The binder, a nanobody, covers a mostly helical surface of an HPt domain-containing protein from Planctomycetota, where exposed isoleucines lie among acidic side chains and a few basic ones. All structures and binding outcomes here are computed, and experiments might tell a different story.

Target sequence: MRLLNFEMMTNLQNTEPLTNDNNLNLYATLSIFVTKAPRLMDCIQETIKSENITELEEYAAKLIIFSDNAQLEGFTQRVKNLIIAARENNFHIAEKEVESLRESFEKMTKMVCSAI

Starting nanobody: QVQLQESGGGLVQAGGSLRLSCAASGHTSSIDTIGWFRQAPGKEREFVGAISWSDGSTSYADSVKDRFTISRDNAKNTVYLEMNNLKPEDTAVYYCAASLISSSYPYRPIVYGYWGQGTQVTVSS

Predicted starting complex, target first:
Amino acid sequence: MRLLNFEMMTNLQNTEPLTNDNNLNLYATLSIFVTKAPRLMDCIQETIKSENITELEEYAAKLIIFSDNAQLEGFTQRVKNLIIAARENNFHIAEKEVESLRESFEKMTKMVCSAI
Amino acid sequence: QVQLQESGGGLVQAGGSLRLSCAASGHTSSIDTIGWFRQAPGKEREFVGAISWSDGSTSYADSVKDRFTISRDNAKNTVYLEMNNLKPEDTAVYYCAASLISSSYPYRPIVYGYWGQGTQVTVSS
């Protein structure tokens, strides 16, 4: 697998090294999201099993920050939907939502690894 | 990303009033809640109040209820904290914070993902 790094991106932009900060920021924020999301989804799943809405909201709020920073609007909305289901005491629906999020994450990581 | 900037802090005599502003910029469409917190020297950060972005509903800590009012100007992406009848114990650095979720517990700092740098409010006796 060939990895694109920050120095390669900067060299390609030598005539205007900061012409699009959004592309560099998105690359970095997506990398952070891929690193952080698996543990947060595990924590959310544990809070669903224990029906602990307080901790669920805390972990979900953190996950949403990473997905929002990475501009993953679909993923972000699905985490919000998971919170709504849990607040309505529909933990069976919340469990299905977290499993669906894992599947989406796995598909996303395959795409990121291919582009990197 | 969301950026927050507080303004309007300063020195005021006890019994006086002050209005703080929290200007939001960046990806502001993702904001669900703006909270106000404060921290006095040597103390933990304390909830002051919050306002829902969607319906404008507010909540307040008991210590500031009936003295403080939170409002929002949707056109300017700005939230205000109006502080009346200020007391020396209100002296603190005041922070605004944004949450992307509608939390059952808006008084908990952990649910807020974006924070301003803070503005000092000093109330003299």

Numbering is sequential along each chain and follows no antibody scheme. Every mutation is in the binder, and each candidate is built on and compared with the baseline, the best design so far.

Q: Leu100 in CDR3 rests against the target's Ile64, Ile65 and Asp68. Suppose Leu100Trp were present. Would the nanobody be predicted to bind more poorly?

A: Yes, more poorly, so the baseline stays. No reliable bound arrangement emerges. The bulky indole may not fit where leucine does.

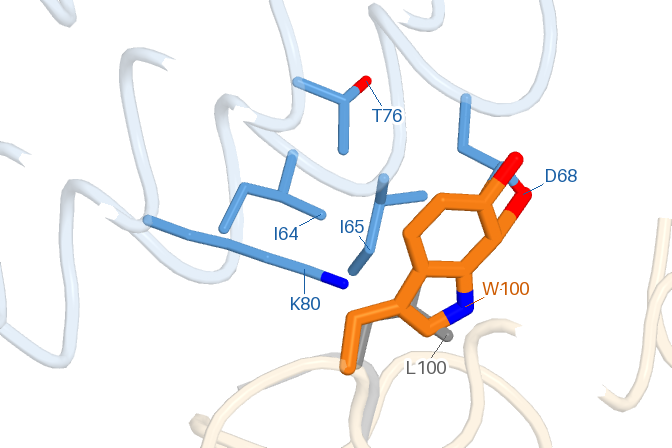
Leu100Trp beside target Ile64, Ile65, Asp68, Thr76 and Lys80, with the old side chain gray, the new one orange and target residues blue. These views use one predicted model apiece and draw its polar contacts as dashes; the text goes by what most predictions agree on, which may be fewer bonds.

Q: Near Leu100 and its isoleucine patch, CDR3's Ser103 and Ser104 hydrogen-bond to target Glu57. If Leu100Glu + Ser103Asp + Ser104Gln went in, would the modelled complex be more or less stable?

A: About equally stable, and the baseline is kept. The nanobody sits differently: Glu100 meets target Thr35, Lys36 and Arg39, Asp103 meets target Tyr59 and Lys62, and Gln104 hydrogen-bonds to target Glu58. The new salt bridges to Arg39 and Lys62 may offset the contacts given up.

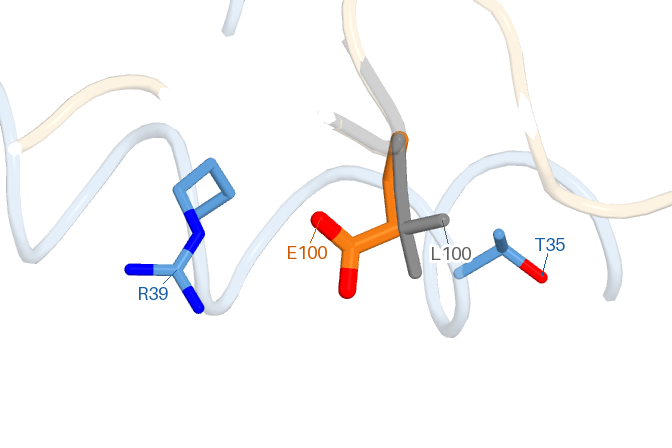
Leu100Glu near target Thr35 and Arg39, with the old binder overlaid on the new pose.

Q: Ser30 in CDR1 grazes target Asp68 and Lys80. In CDR3, Ile101 lies against target Glu57, Ala61 and Ile83, while Arg108 touches target Thr54 and forms a salt bridge with Glu58. Does Ser30Ala + Ile101Thr + Arg108Val cost us anything in predicted binding?

A: Yes, binding is lost, and the candidate is dropped. It cannot be placed on the target with confidence. Losing Ile101's nonpolar bulk or Arg108's charge could matter, but their effects are not separated here.

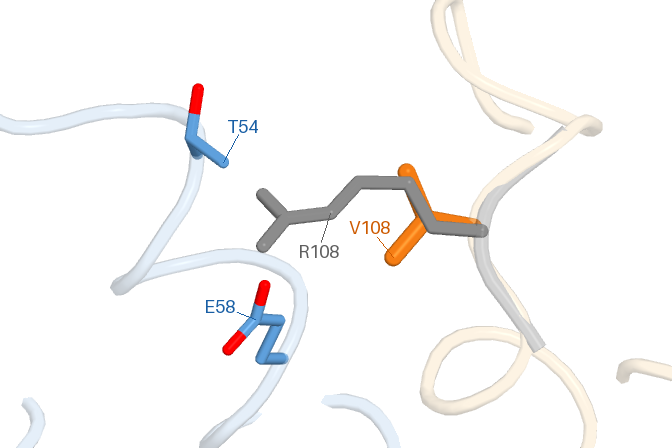
Arg108Val near target Thr54 and Glu58, with the variant overlaid on the earlier pose.

Q: Val111 in CDR3 only just reaches target Ala61. Does Val111Leu make this a better binder in the predictions?

A: Yes, a far better one, and it becomes the baseline. Leu111 lies against target Glu57 and Glu58. Binder Ile101 gains contact with target Ile64, and binder Arg108 adds a salt bridge to Glu57. Hydrogen bonds from binder Ser104 to Glu57, and from the binder's Ser102 backbone to target Arg87, disappear. The longer side chain probably fills a gap and settles the loop, outweighing those losses.

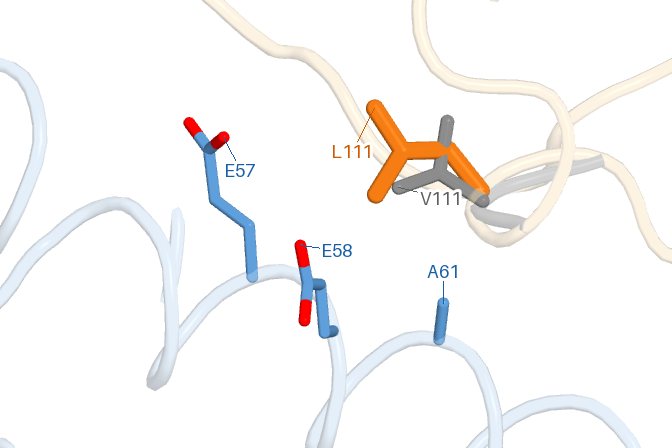
Val111Leu near target Glu57, Glu58 and Ala61, with the old binder overlaid on the new pose.

Q: Ser103 still hydrogen-bonds to target Glu57. Suppose Ser103Asp were present. Would we expect a poorer binder?

A: Yes, a poorer one, so serine stays. Asp103 puts a negative charge beside Glu57, and repulsion likely disturbs this pose. Binder Ser30, Ile101 and Arg108 also lose contacts with target Lys80, Ile64 and Thr54, respectively. The earlier candidate carrying Asp103 sat differently, with a target lysine to pair with it.

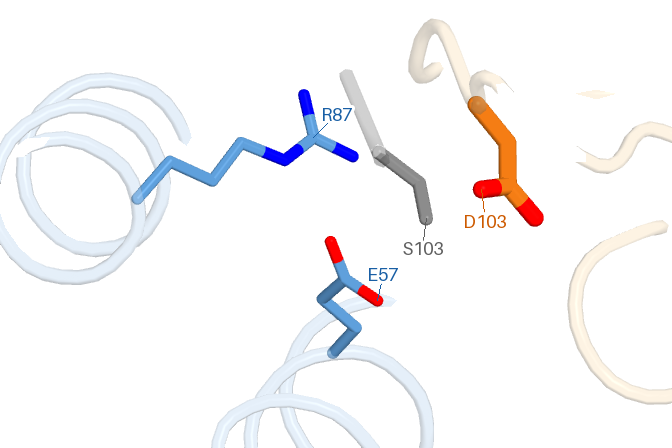
Ser103Asp beside target Glu57 and Arg87.

Q: Ser30's backbone hydrogen-bonds to target Lys80, and CDR3's Ser102 to target Arg87. Arg108 bonds to the target's Thr54 backbone and pairs with its Glu57 and Glu58. With Ser30Asp + Ser102Leu + Arg108Gln, would the computed complex be more or less stable?

A: Far less stable, and the baseline stands. No dependable pose is found. Glutamine cannot form salt bridges, leucine lacks serine's hydroxyl, and aspartate adds negative charge near an acidic surface, so any of them could contribute.

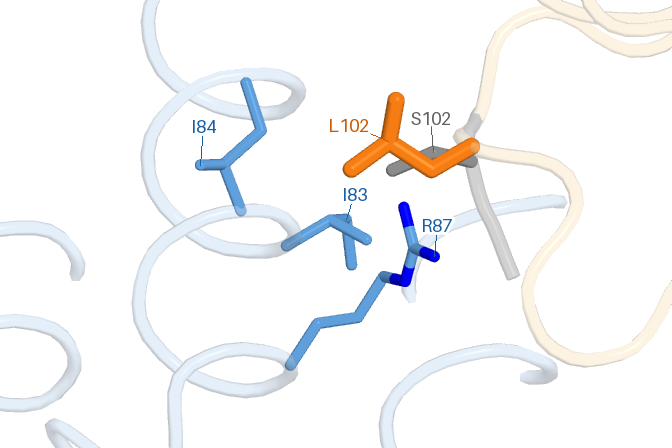
Ser102Leu near target Ile83, Ile84 and Arg87, with the variant overlaid on the earlier pose.

Q: Ser30 holds target Lys80 through its backbone. Does Ser30Asn make the nanobody a better predicted binder?

A: Yes, it does, and the mutation is carried forward. Asn30 keeps that backbone bond and adds hydrogen bonds to target Asp68 and Glu73, while binder His27 lets go of Asp68. The neutral amide reaches farther than serine's hydroxyl, which plausibly lets it engage these carboxylates without repelling them.

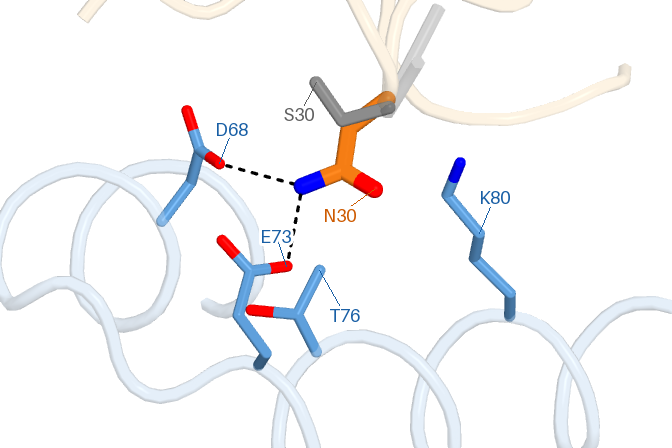
Ser30Asn among target Asp68, Glu73, Thr76 and Lys80.

Q: Ser104 now only brushes target Glu57 and Arg87. Suppose Ser104Pro were present. Would modelled binding be poorer?

A: Yes, poorer, and the baseline is unchanged. Pro104 brushes the same residues, and binder Ser102 regains its backbone bond to Arg87. These contacts do not explain the decline.

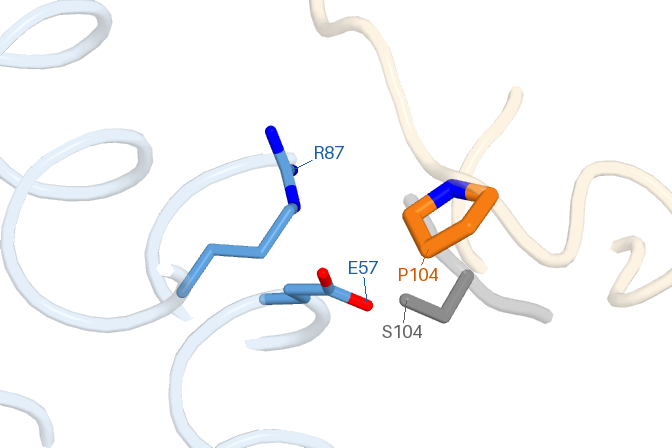
Ser104Pro beside target Glu57 and Arg87.

Q: Ile110 in CDR3 leans on target Glu58 and Lys62. If Ile110Val went in, would the predicted complex be more or less stable?

A: About equally stable, so the baseline keeps isoleucine. The shorter Val110 still touches Glu58 but not Lys62, which suggests that the lysine contact adds little.

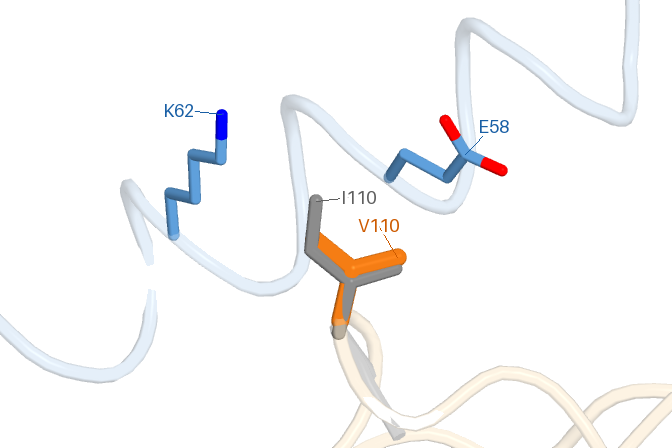
Ile110Val beside target Glu58 and Lys62.

Q: Arg108 forms salt bridges with target Glu57 and Glu58 and bonds to the Thr54 backbone. Does Arg108Tyr cost us anything in computed binding?

A: Yes, a great deal, and arginine stays. The candidate has no trustworthy placement. Tyrosine is neutral and more rigid, so the likely cause is the loss of a flexible positive charge beside the glutamates.

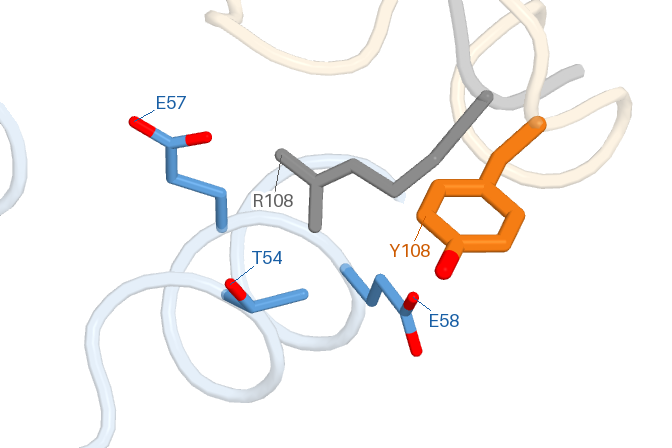
Arg108Tyr beside target Thr54, Glu57 and Glu58.

Q: Ser103 offers its hydroxyl to target Glu57. Is Ser103Val predicted to make a better binder?

A: No, a worse one, and it is set aside. Val103 makes only glancing contact with target Glu57 and Arg87. Binder Gln1, Ser102 and Ser104 gain contacts with target Asn69, Arg87 and Glu57, respectively, but in this version of the loop they apparently do not repay the lost hydrogen bond.

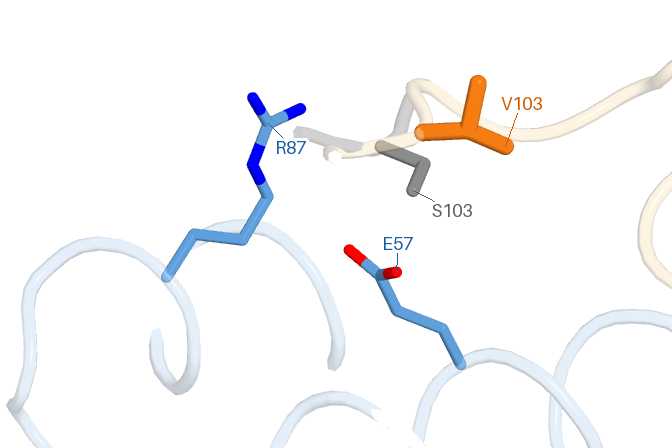
Ser103Val beside target Glu57 and Arg87.

Q: Ser103 bonds to target Glu57, Ser104 skims target Glu57 and Arg87, and Ile110 touches target Glu58 and Lys62. Suppose Ser103Val + Ser104Pro + Ile110Val were present. Would predicted binding be poorer?

A: No, better, and this becomes the baseline. The pose shifts, and binder Ser102 gains a backbone bond to Arg87. Val103 has no lasting target contact, Pro104 grazes Arg87 and Val110 rests on Glu58. None of these mutations helped alone, and the Ser102 bond also appeared in poorer candidates. Perhaps together they favor a loop shape that fits better.

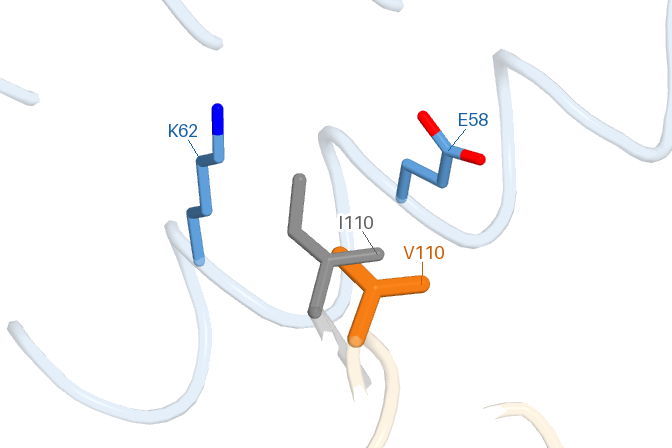
Ile110Val, one of the combined mutations, beside target Glu58 and Lys62.

Q: His27 in CDR1 now hydrogen-bonds to target Glu73. Leu100 covers target Ile64, Ile65 and Asp68, and Arg108 pairs with target Glu57 and Glu58. If His27Gly + Leu100Phe + Arg108Tyr went in, would the modelled complex be more or less stable?

A: Far less stable, so none is kept. No convincing pose is obtained. Arg108Tyr was very damaging alone and could account for this, which leaves the effects of the other mutations unknown.

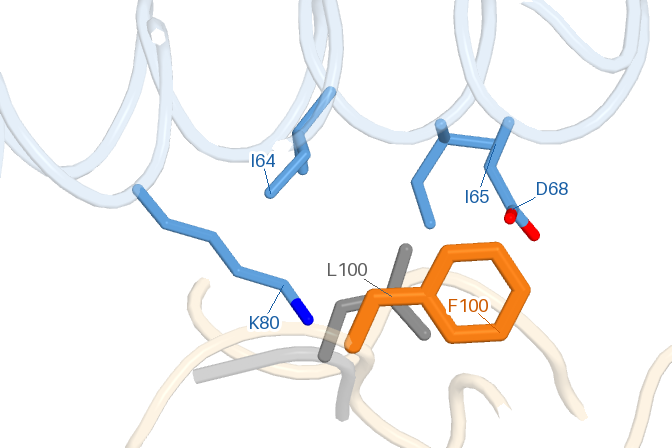
Leu100Phe near target Ile64, Ile65, Asp68 and Lys80, with the variant overlaid on the earlier pose.

Q: In CDR3, Pro104 and Gly113 lightly touch target Arg87 and Ile65, respectively. Tyr114 lies against target Ile65 and Asn69 and hydrogen-bonds to Asp68 and Asn69. Does Pro104Gly + Gly113Phe + Tyr114Phe cost us any expected binding?

A: Yes, binding weakens, and the baseline holds. In a different pose, Phe113 meets target Lys80, Ile83 and Ile84, while Gly104 and Phe114 make no steady contact. The missing tyrosine hydroxyl, the added bulk or a looser loop could each be responsible.

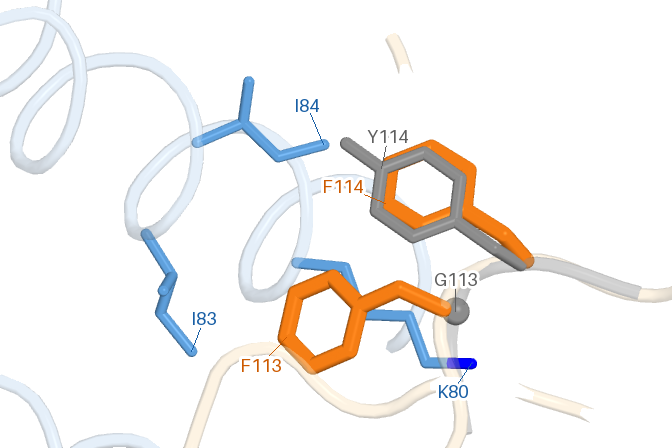
Gly113Phe + Tyr114Phe with target Lys80, Ile83 and Ile84, the old binder overlaid on the new pose.

Q: Leu100 still sits on target Ile64, Ile65 and Asp68. Does Leu100Asp make a better binder in the predictions?

A: No, a far worse one, so leucine stays. The nanobody moves, and Asp100 forms salt bridges with target Lys36 and Arg39. A carboxylate probably suits neither the isoleucines nor Asp68. Glu100 also came with a changed pose but at no cost, although it had companion mutations and an earlier baseline.

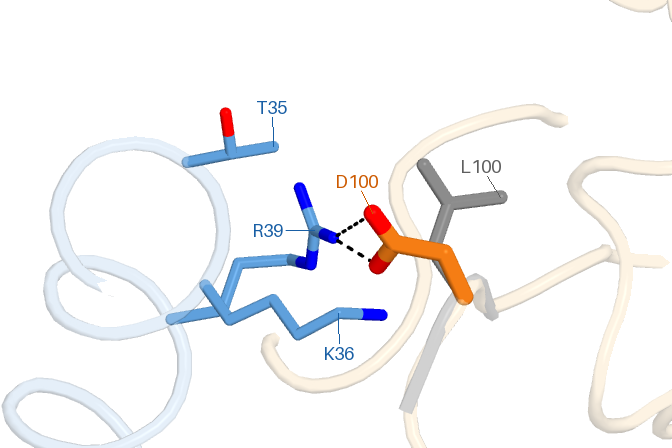
Leu100Asp near target Thr35, Lys36 and Arg39, with the old binder overlaid on the new pose.

The best design overall carries Ser30Asn + Ser103Val + Ser104Pro + Ile110Val + Val111Leu. It is predicted to bind far better than the starting nanobody, with a confidently modelled interface.

Final sequence: QVQLQESGGGLVQAGGSLRLSCAASGHTSNIDTIGWFRQAPGKEREFVGAISWSDGSTSYADSVKDRFTISRDNAKNTVYLEMNNLKPEDTAVYYCAASLISVPYPYRPVLYGYWGQGTQVTVSS

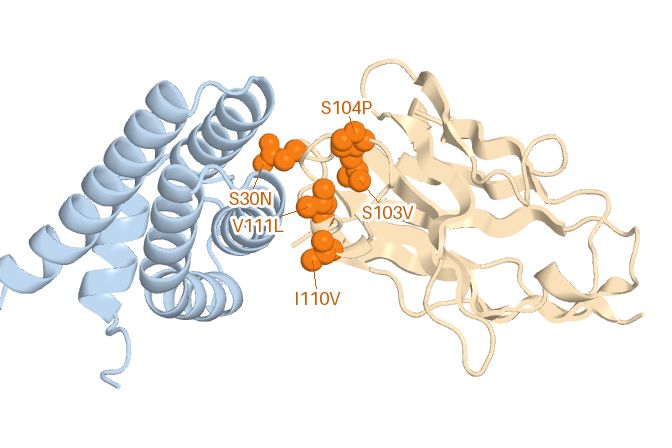
The whole final complex, with the target pale blue, the binder pale orange and side chains that differ from the start as orange spheres.

Against this target, the predictions favor a CDR3 that combines aliphatic packing with a well-placed positive charge. That means leucine at binder position 100 over target Ile64 and Ile65, leucine at 111 against target Glu57, and arginine at 108 paired with target Glu57 and Glu58. In CDR1 they favor asparagine at 30, a neutral hydrogen-bond donor to target Asp68 and Glu73. Binder His27, Ile101, Ser102 and Tyr114 extend the interface to target Glu73, Ile83, Arg87 and the Asp68 and Asn69 pair, respectively, though none was mutated alone. Binder Val103, Pro104 and Val110 are favored as a set, but not singly. The predictions argue against tryptophan or aspartate at 100, giving up the arginine at 108, and placing an acidic side chain beside target Glu57.